Target, a cyclase/dehydrase from Actinomycetota: MIEIERVGRVNAPISDVWTVVSDANRAPDWFSFADRTDVIEGTGVGQRRTQHGRWDGKRSEIDQEIIEFIPDKLIAWKHTAERLNGKPAPVYSSSSVFRIELEPDGDATIVRLRTLQQPADTLRKIAMKLFGTRDITRRMEDSLHRLRSAVDGS

Starting binder, a nanobody (VHH): QVQLQESGGGLVMTGGSLRLSCAVSGRTSSLAIVAWFRQAPGKEREFVSGMFLSVGVTYSADSVKDRFTISRDKTKNTVYLQMNSLKPEDTAVYYCAAVRARSFFDPLDPDDYDYWGQGTQVTVSS

Folding the sequences together gives this model.
Amino acid sequence: MIEIERVGRVNAPISDVWTVVSDANRAPDWFSFADRTDVIEGTGVGQRRTQHGRWDGKRSEIDQEIIEFIPDKLIAWKHTAERLNGKPAPVYSSSSVFRIELEPDGDATIVRLRTLQQPADTLRKIAMKLFGTRDITRRMEDSLHRLRSAVDGS
Amino acid sequence: QVQLQESGGGLVMTGGSLRLSCAVSGRTSSLAIVAWFRQAPGKEREFVSGMFLSVGVTYSADSVKDRFTISRDKTKNTVYLQMNSLKPEDTAVYYCAAVRARSFFDPLDPDDYDYWGQGTQVTVSS
């Protein structure tokens, strides 16, 4: 299991932050992993989404299913399929989960972004640990930065 | 710019040994992996053996892991492929390849490697 985490403080009430991070339509405003996220069907746990972005210069599509949904506290999804330039992506992980965790801090909110990935084999684990974390970390940091503005300017 | 030059190929009898060398030069400080691939006539290029340069960890295709060993001489910037117990099926052009560190690449996929040598022929006779 490989875990990557970044934490930031957003100077806004937890309910305001939740409204932004839980809404797929708001992903372009703050979430540096996504140029757009489409809701395919459902609400809460079981909602299916498709995240569209760019990765390593290629068009990325990630099909997602919401697996945890606790208002003002936690939203998490698993990856159900991944494509690059319309083709199935190389399989690096047997499971991939993204989590957004909120905690109150007085009148502000602590936001924790986490990825949890189970490498497909030992070779992929070594490659992911050596070379696969920098871009994810950068996107998490950028997302936390953008979130401060997205909540304030909404 | 990275340059790779293979040497050590040739004709050898079944059961014999060869050591291939890959001299690595140019801007080498950011290379992540050096690996050996091979291509037999009429076949696709296939992975043989590779090394993660920063930690010295090696990996090899199942078909050769008991017979081939990849190693490195850091002082000469040279990577070796020791090939023992050679079989006629090992006959191929052997290529040295390298890739710089980046977020995603498949260590086994030749299409993900950025730099290639010219190749050296290995011929194993009965």

The target site combined a largely hydrophobic helical stretch (L123, R124, I126, A127, M128, L130, F131, G132) with strand residues W55, K58, E82 and L84 and loop residues D56, P90 and Y92. The starting nanobody covered the helical stretch with all three CDR loops, and its CDR3 also reached target W55 and Y92. Numbering is sequential along each chain, with no antibody scheme, and all mutations are in the binder. Every structure and binding outcome below was computed rather than measured.

## Round 1

Introduced together, V55I in CDR2 and S103M in CDR3 improved the predicted affinity. Binder I55 lay against target L130, as valine had. S103 had only grazed the target, whereas M103 packed against W55, G132 and I136 and formed a backbone hydrogen bond with D56, which binder R102 now also contacted. The long, nonpolar methionine plausibly filled space that serine left empty, although the mutations were not separated here. Both were carried forward into the current lead.

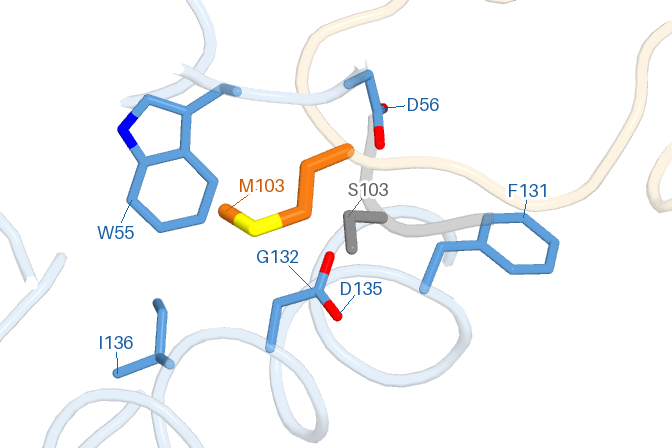
S103M near target W55, D56, F131, G132, D135 and I136, with the old side chain gray, the new one orange and target residues blue. These views use one predicted model apiece and draw its polar contacts as dashes; the text follows the consensus of the predictions, so the two can differ.

## Round 2

Against the current lead, D106Q in CDR3 was predicted to make a poorer binder. D106 had formed a salt bridge with target R124. Glutamine replaced it with a hydrogen bond and lay against P90 and Y92, while binder F104 also reached Y92. These contacts apparently did not make up for the charge pair, and the mutation was dropped.

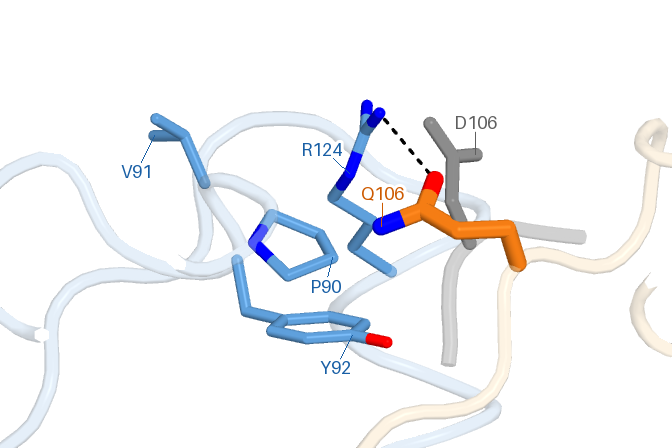
D106Q with target P90, V91, Y92 and R124.

## Round 3

Under A101G and D106F, both in CDR3, predicted binding was far worse. A101 had rested on target F131, and D106 had paired with R124. The variant could not be placed reliably, so its contacts are unknown. Removing the methyl group or the charge could each have contributed, and neither mutation was kept.

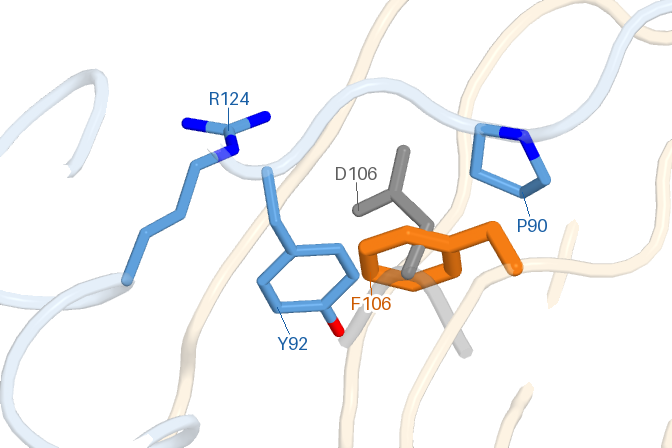
D106F with target P90, Y92 and R124.

## Round 4

Of the current lead and the CDR3 variant M103L/L108F, the better predicted binder was the lead. M103 had contacted target W55, G132 and I136, and L108 had touched L123. Both replacements were hydrophobic, yet no dependable complex emerged. Branched leucine or bulky phenylalanine may have fitted poorly, but their effects could not be separated.

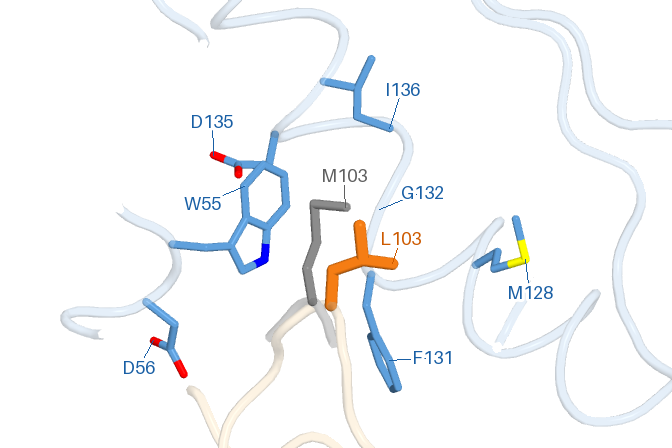
M103L with target W55, D56, M128, F131, G132, D135 and I136.

## Round 5

The computed effect of R102H with M103T, in CDR3, was negative for binding. H102 hydrogen-bonded to target D56 and removed the arginine's positive charge from beside K58. T103 retained W55 and the backbone bond to D56 but no longer reached G132 or I136, and binder F104 lost target L84. The reduced nonpolar contact may have outweighed any electrostatic relief. The lead was retained.

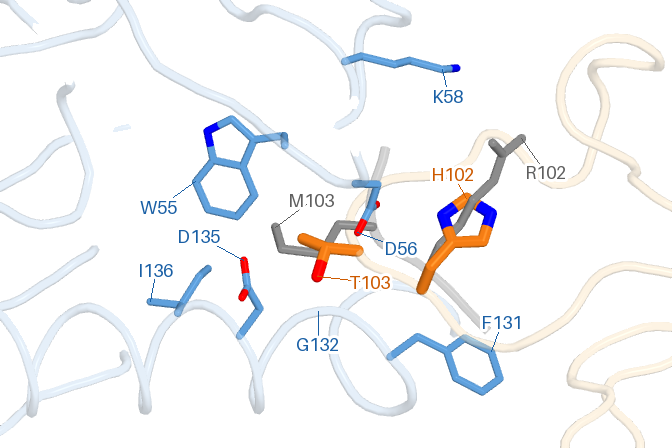
M103T and R102H with target W55, D56, K58, F131, G132, D135 and I136.

## Round 6

A32G in CDR1 and D111E in CDR3 together improved predicted binding. Glycine only brushed target F131, where alanine had packed, and neither acid at position 111 held a steady target contact. Elsewhere, binder R100 gained a salt bridge with target D56. The mutated residues' own contacts did not explain the gain, which may have come from a small loop adjustment. Both mutations joined the lead.

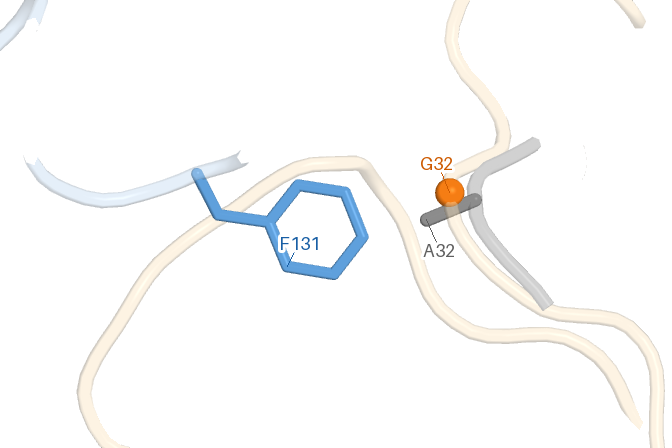
A32G beside target F131.

## Round 7

Introduced into CDR2, S54E left the predicted affinity essentially conserved. Serine and glutamate each made only marginal contact with target L130, suggesting a peripheral position where the added charge found no partner. The lead kept S54.

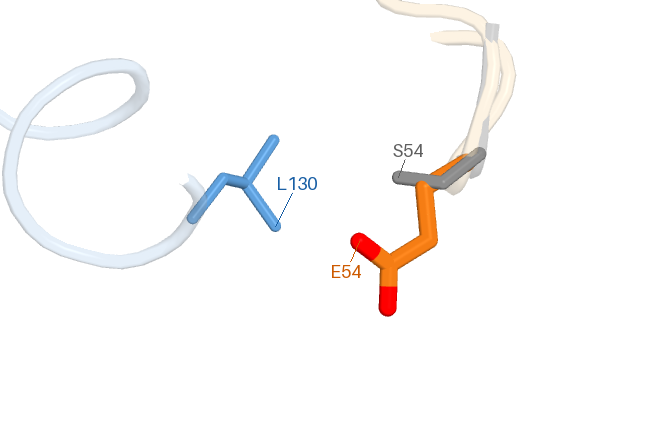
S54E beside target L130.

## Round 8

Against the current lead, P107F in CDR3 was predicted to make a better binder. Proline had touched only target L123, whereas phenylalanine lay against Y92, L123, R124 and A127, spanning the loop and the helix. The binder gave up the D106 salt bridge to R124, the L108 contact with L123 and the close packing of R102 against D56. The broad aromatic contact apparently outweighed these losses, and F107 was carried forward.

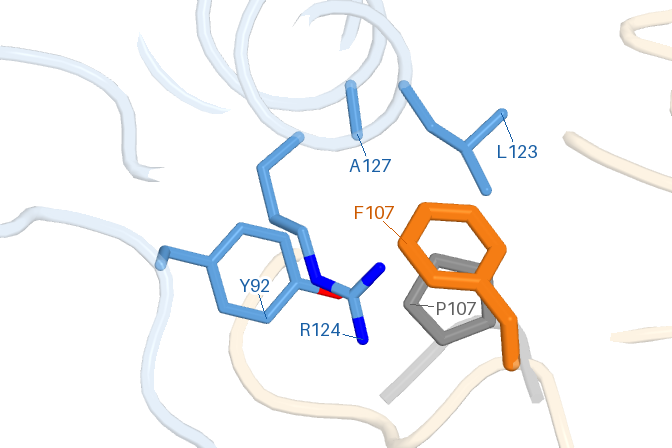
P107F with target Y92, L123, R124 and A127.

## Round 9

Under M103S, a reversion in CDR3, predicted binding was far worse. In the current lead, M103 had settled among target Y92, M128, F131 and G132. Serine only skimmed W55, D56, F131 and G132, and binder F104 lost L84, although R102 packed against D56 again. This single mutation isolated the value of methionine, probably its nonpolar reach, and M103 stayed.

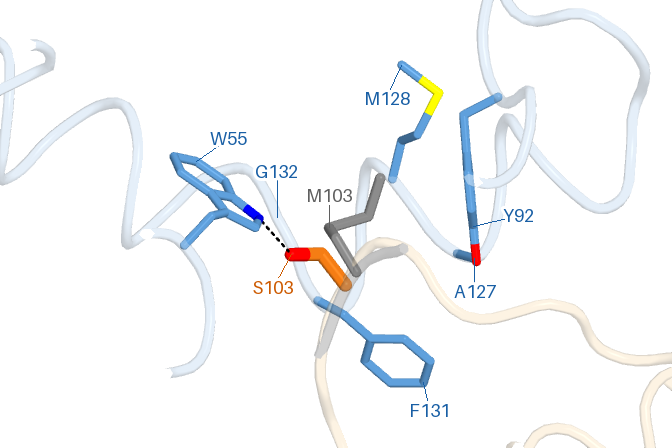
M103S with target W55, Y92, A127, M128, F131 and G132.

## Round 10

Between the current lead and its D106Q variant, neither was clearly the better predicted binder. D106 now lay only loosely against target P90. Glutamine packed there more closely, as did binder F104, while the R102 salt bridge to D56 and the F107 contact with A127 were lost. Unlike in round 2, the aspartate had no salt bridge with R124 to surrender, which may explain the different result. The lead kept D106.

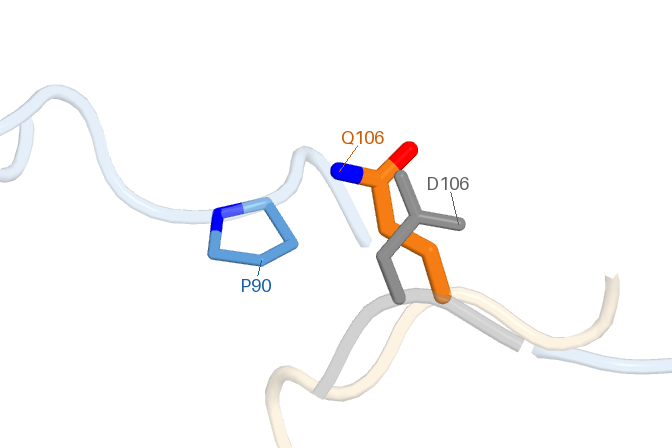
D106Q beside target P90.

## Round 11

The computed effect of F52R in CDR2 with R102K in CDR3 was strongly negative for binding. F52 had covered target L123, I126, A127, L130 and F131, and R102 had formed a salt bridge with D56. The variant had no reliable placement. A charge on that hydrophobic face was a likely liability, though the shorter lysine could also have contributed. Both were discarded.

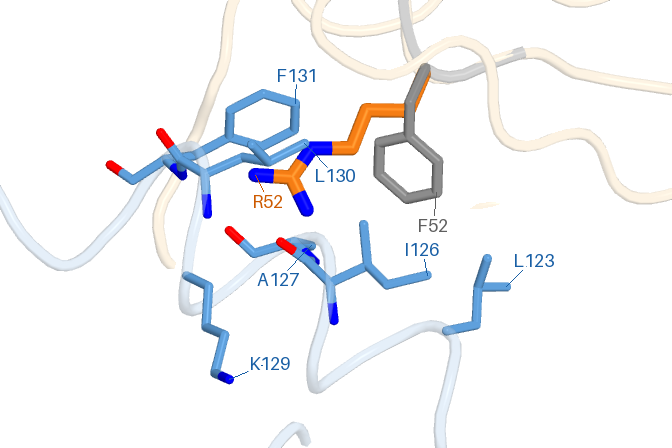
F52R, with the variant laid onto the earlier design's pose, near target L123, I126, A127, K129, L130 and F131.

## Round 12

F52V alone greatly impaired predicted binding, and the complex could not be modelled with confidence. Valine preserved the hydrophobic character of this CDR2 position but was probably too small to cover the target helix from L123 to F131. It was not adopted.

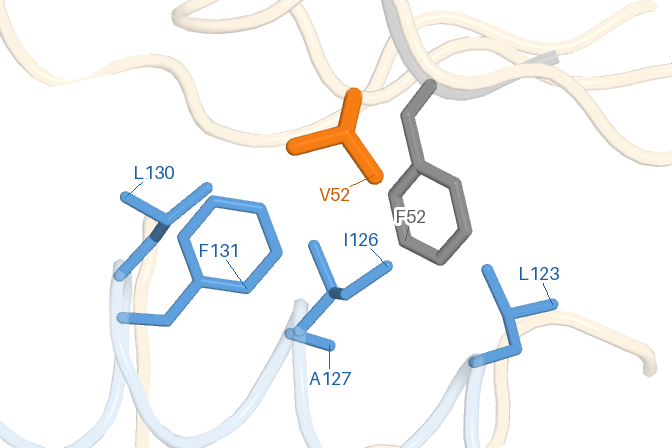
F52V with target L123, I126, A127, L130 and F131.

## Round 13

Introduced at the same position, F52M severely compromised the predicted affinity, again without a trustworthy pose. Methionine offered more length than valine but no flat ring. Together, the replacements suggested that this helical face required phenylalanine's shape as well as its hydrophobicity. F52 remained.

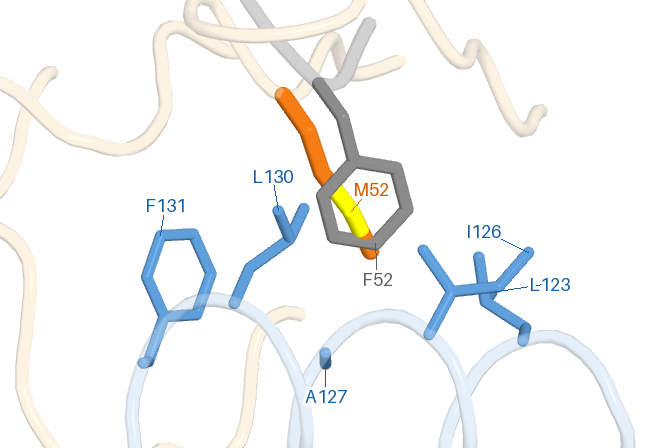
F52M with target L123, I126, A127, L130 and F131.

## Round 14

Against the current lead, V57T in CDR2 with the CDR3 reversion F107P was predicted to make a poorer binder. Position 57 stayed at the fringe of target I126. Proline retained only L123, and binder M103 lost Y92, while the D106–R124 salt bridge and the L108–L123 contact returned. This largely reversed round 8, pointing to the missing ring as the likelier cause. Neither mutation was kept.

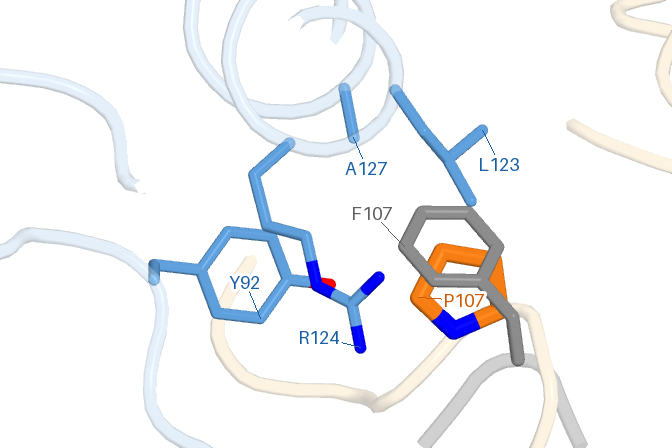
F107P with target Y92, L123, R124 and A127.

## Round 15

Under I33L in CDR1 and R102N in CDR3, predicted binding was far worse, and the binder's position was uncertain. I33 had rested against target F131, and R102 had paired with D56 despite the nearby positive charge of K58. Altered branching or the loss of the salt bridge could have been responsible. The lead was unchanged.

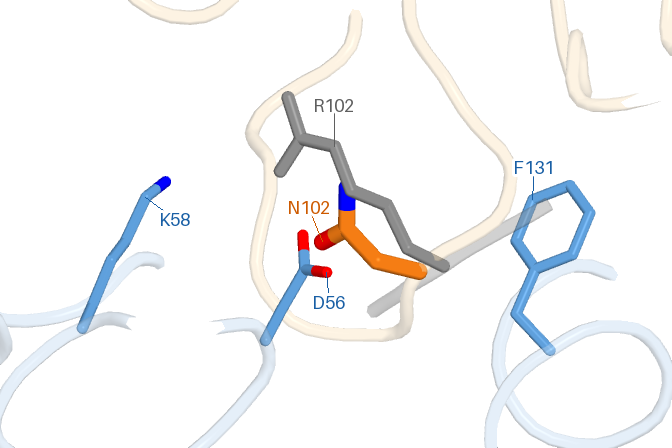
R102N with target D56, K58 and F131.

## Round 16

Of the current lead and the CDR3 variant R100L/R102N, the lead was by far the better predicted binder. Both arginines had formed salt bridges with target D56, which neither neutral replacement could do, and no reliable complex was obtained. This was consistent with a need for positive charge near D56, although neither arginine was ever replaced alone.

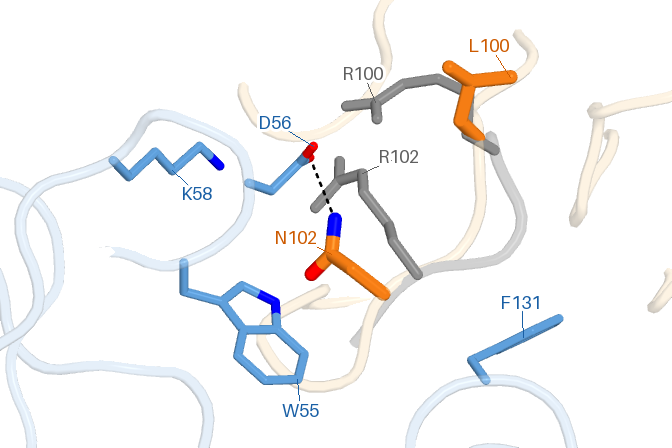
R102N and R100L with target W55, D56, K58 and F131.

## Round 17

The computed effect of A101I with F107E, in CDR3, was strongly negative for binding. I101 contacted target F131, as alanine had. E107 touched L123 and formed a salt bridge with R124 but lost Y92 and A127. Binder D106 also paired with R124, and R102 packed against D56. The added charge pairs apparently could not replace the aromatic ring, though the bulkier I101 may have shared the cost. Both were discarded.

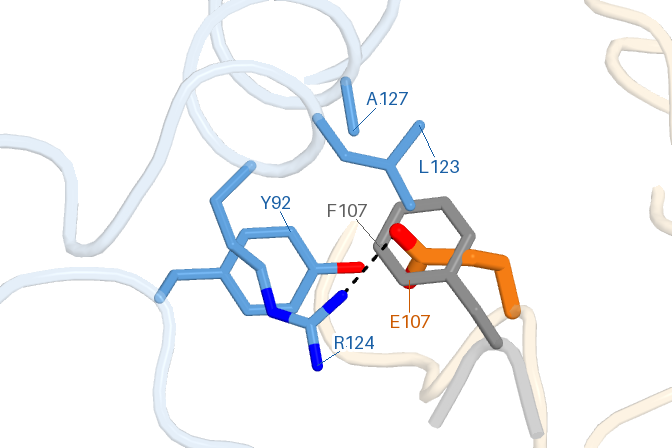
F107E with target Y92, L123, R124 and A127.

## Final design

The best design overall was the lead from round 8, carrying A32G, V55I, S103M, P107F and D111E. It was predicted to bind far better than the starting nanobody, with a confidently modelled interface.

Final sequence: QVQLQESGGGLVMTGGSLRLSCAVSGRTSSLGIVAWFRQAPGKEREFVSGMFLSIGVTYSADSVKDRFTISRDKTKNTVYLQMNSLKPEDTAVYYCAAVRARMFFDFLDPEDYDYWGQGTQVTVSS

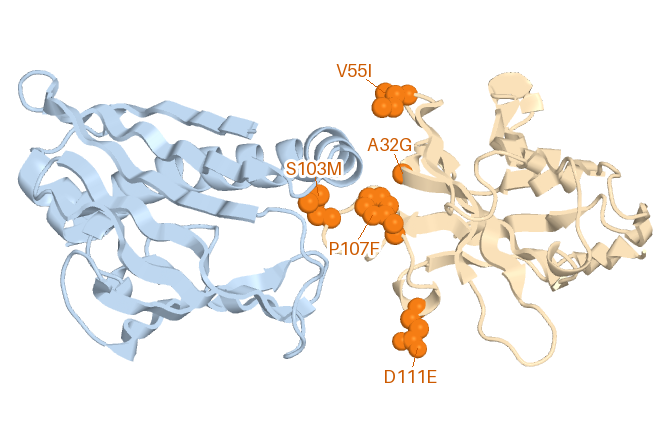
The whole final complex, with the target pale blue, the binder pale orange and side chains that differ from the start shown as orange spheres.

## What the target favored

The predictions favored broad nonpolar coverage of the target helix, carried by three binder positions. Position 52 called for phenylalanine across target L123 to F131. Position 103 favored the long, flexible methionine among Y92, M128, F131 and G132. Position 107 favored an aromatic ring linking Y92 to L123, R124 and A127, even at the expense of a salt bridge.

Around this core, binder I33, A101 and F105 surrounded target F131, I55 met L130, Y59 met L123, and F104 covered W55 and L84. F105 also made a backbone hydrogen bond with Y92. Binder R100 and R102 supplied positive charge to target D56, though the evidence for keeping them came only from combined mutations. Position 54 tolerated glutamate, as position 106 did glutamine once F107 was present.

The predictions argued against smaller, nonaromatic or charged side chains at position 52, short polar ones at 103, trading the ring at 107 for a charge pair with target R124, and removing both arginines facing D56.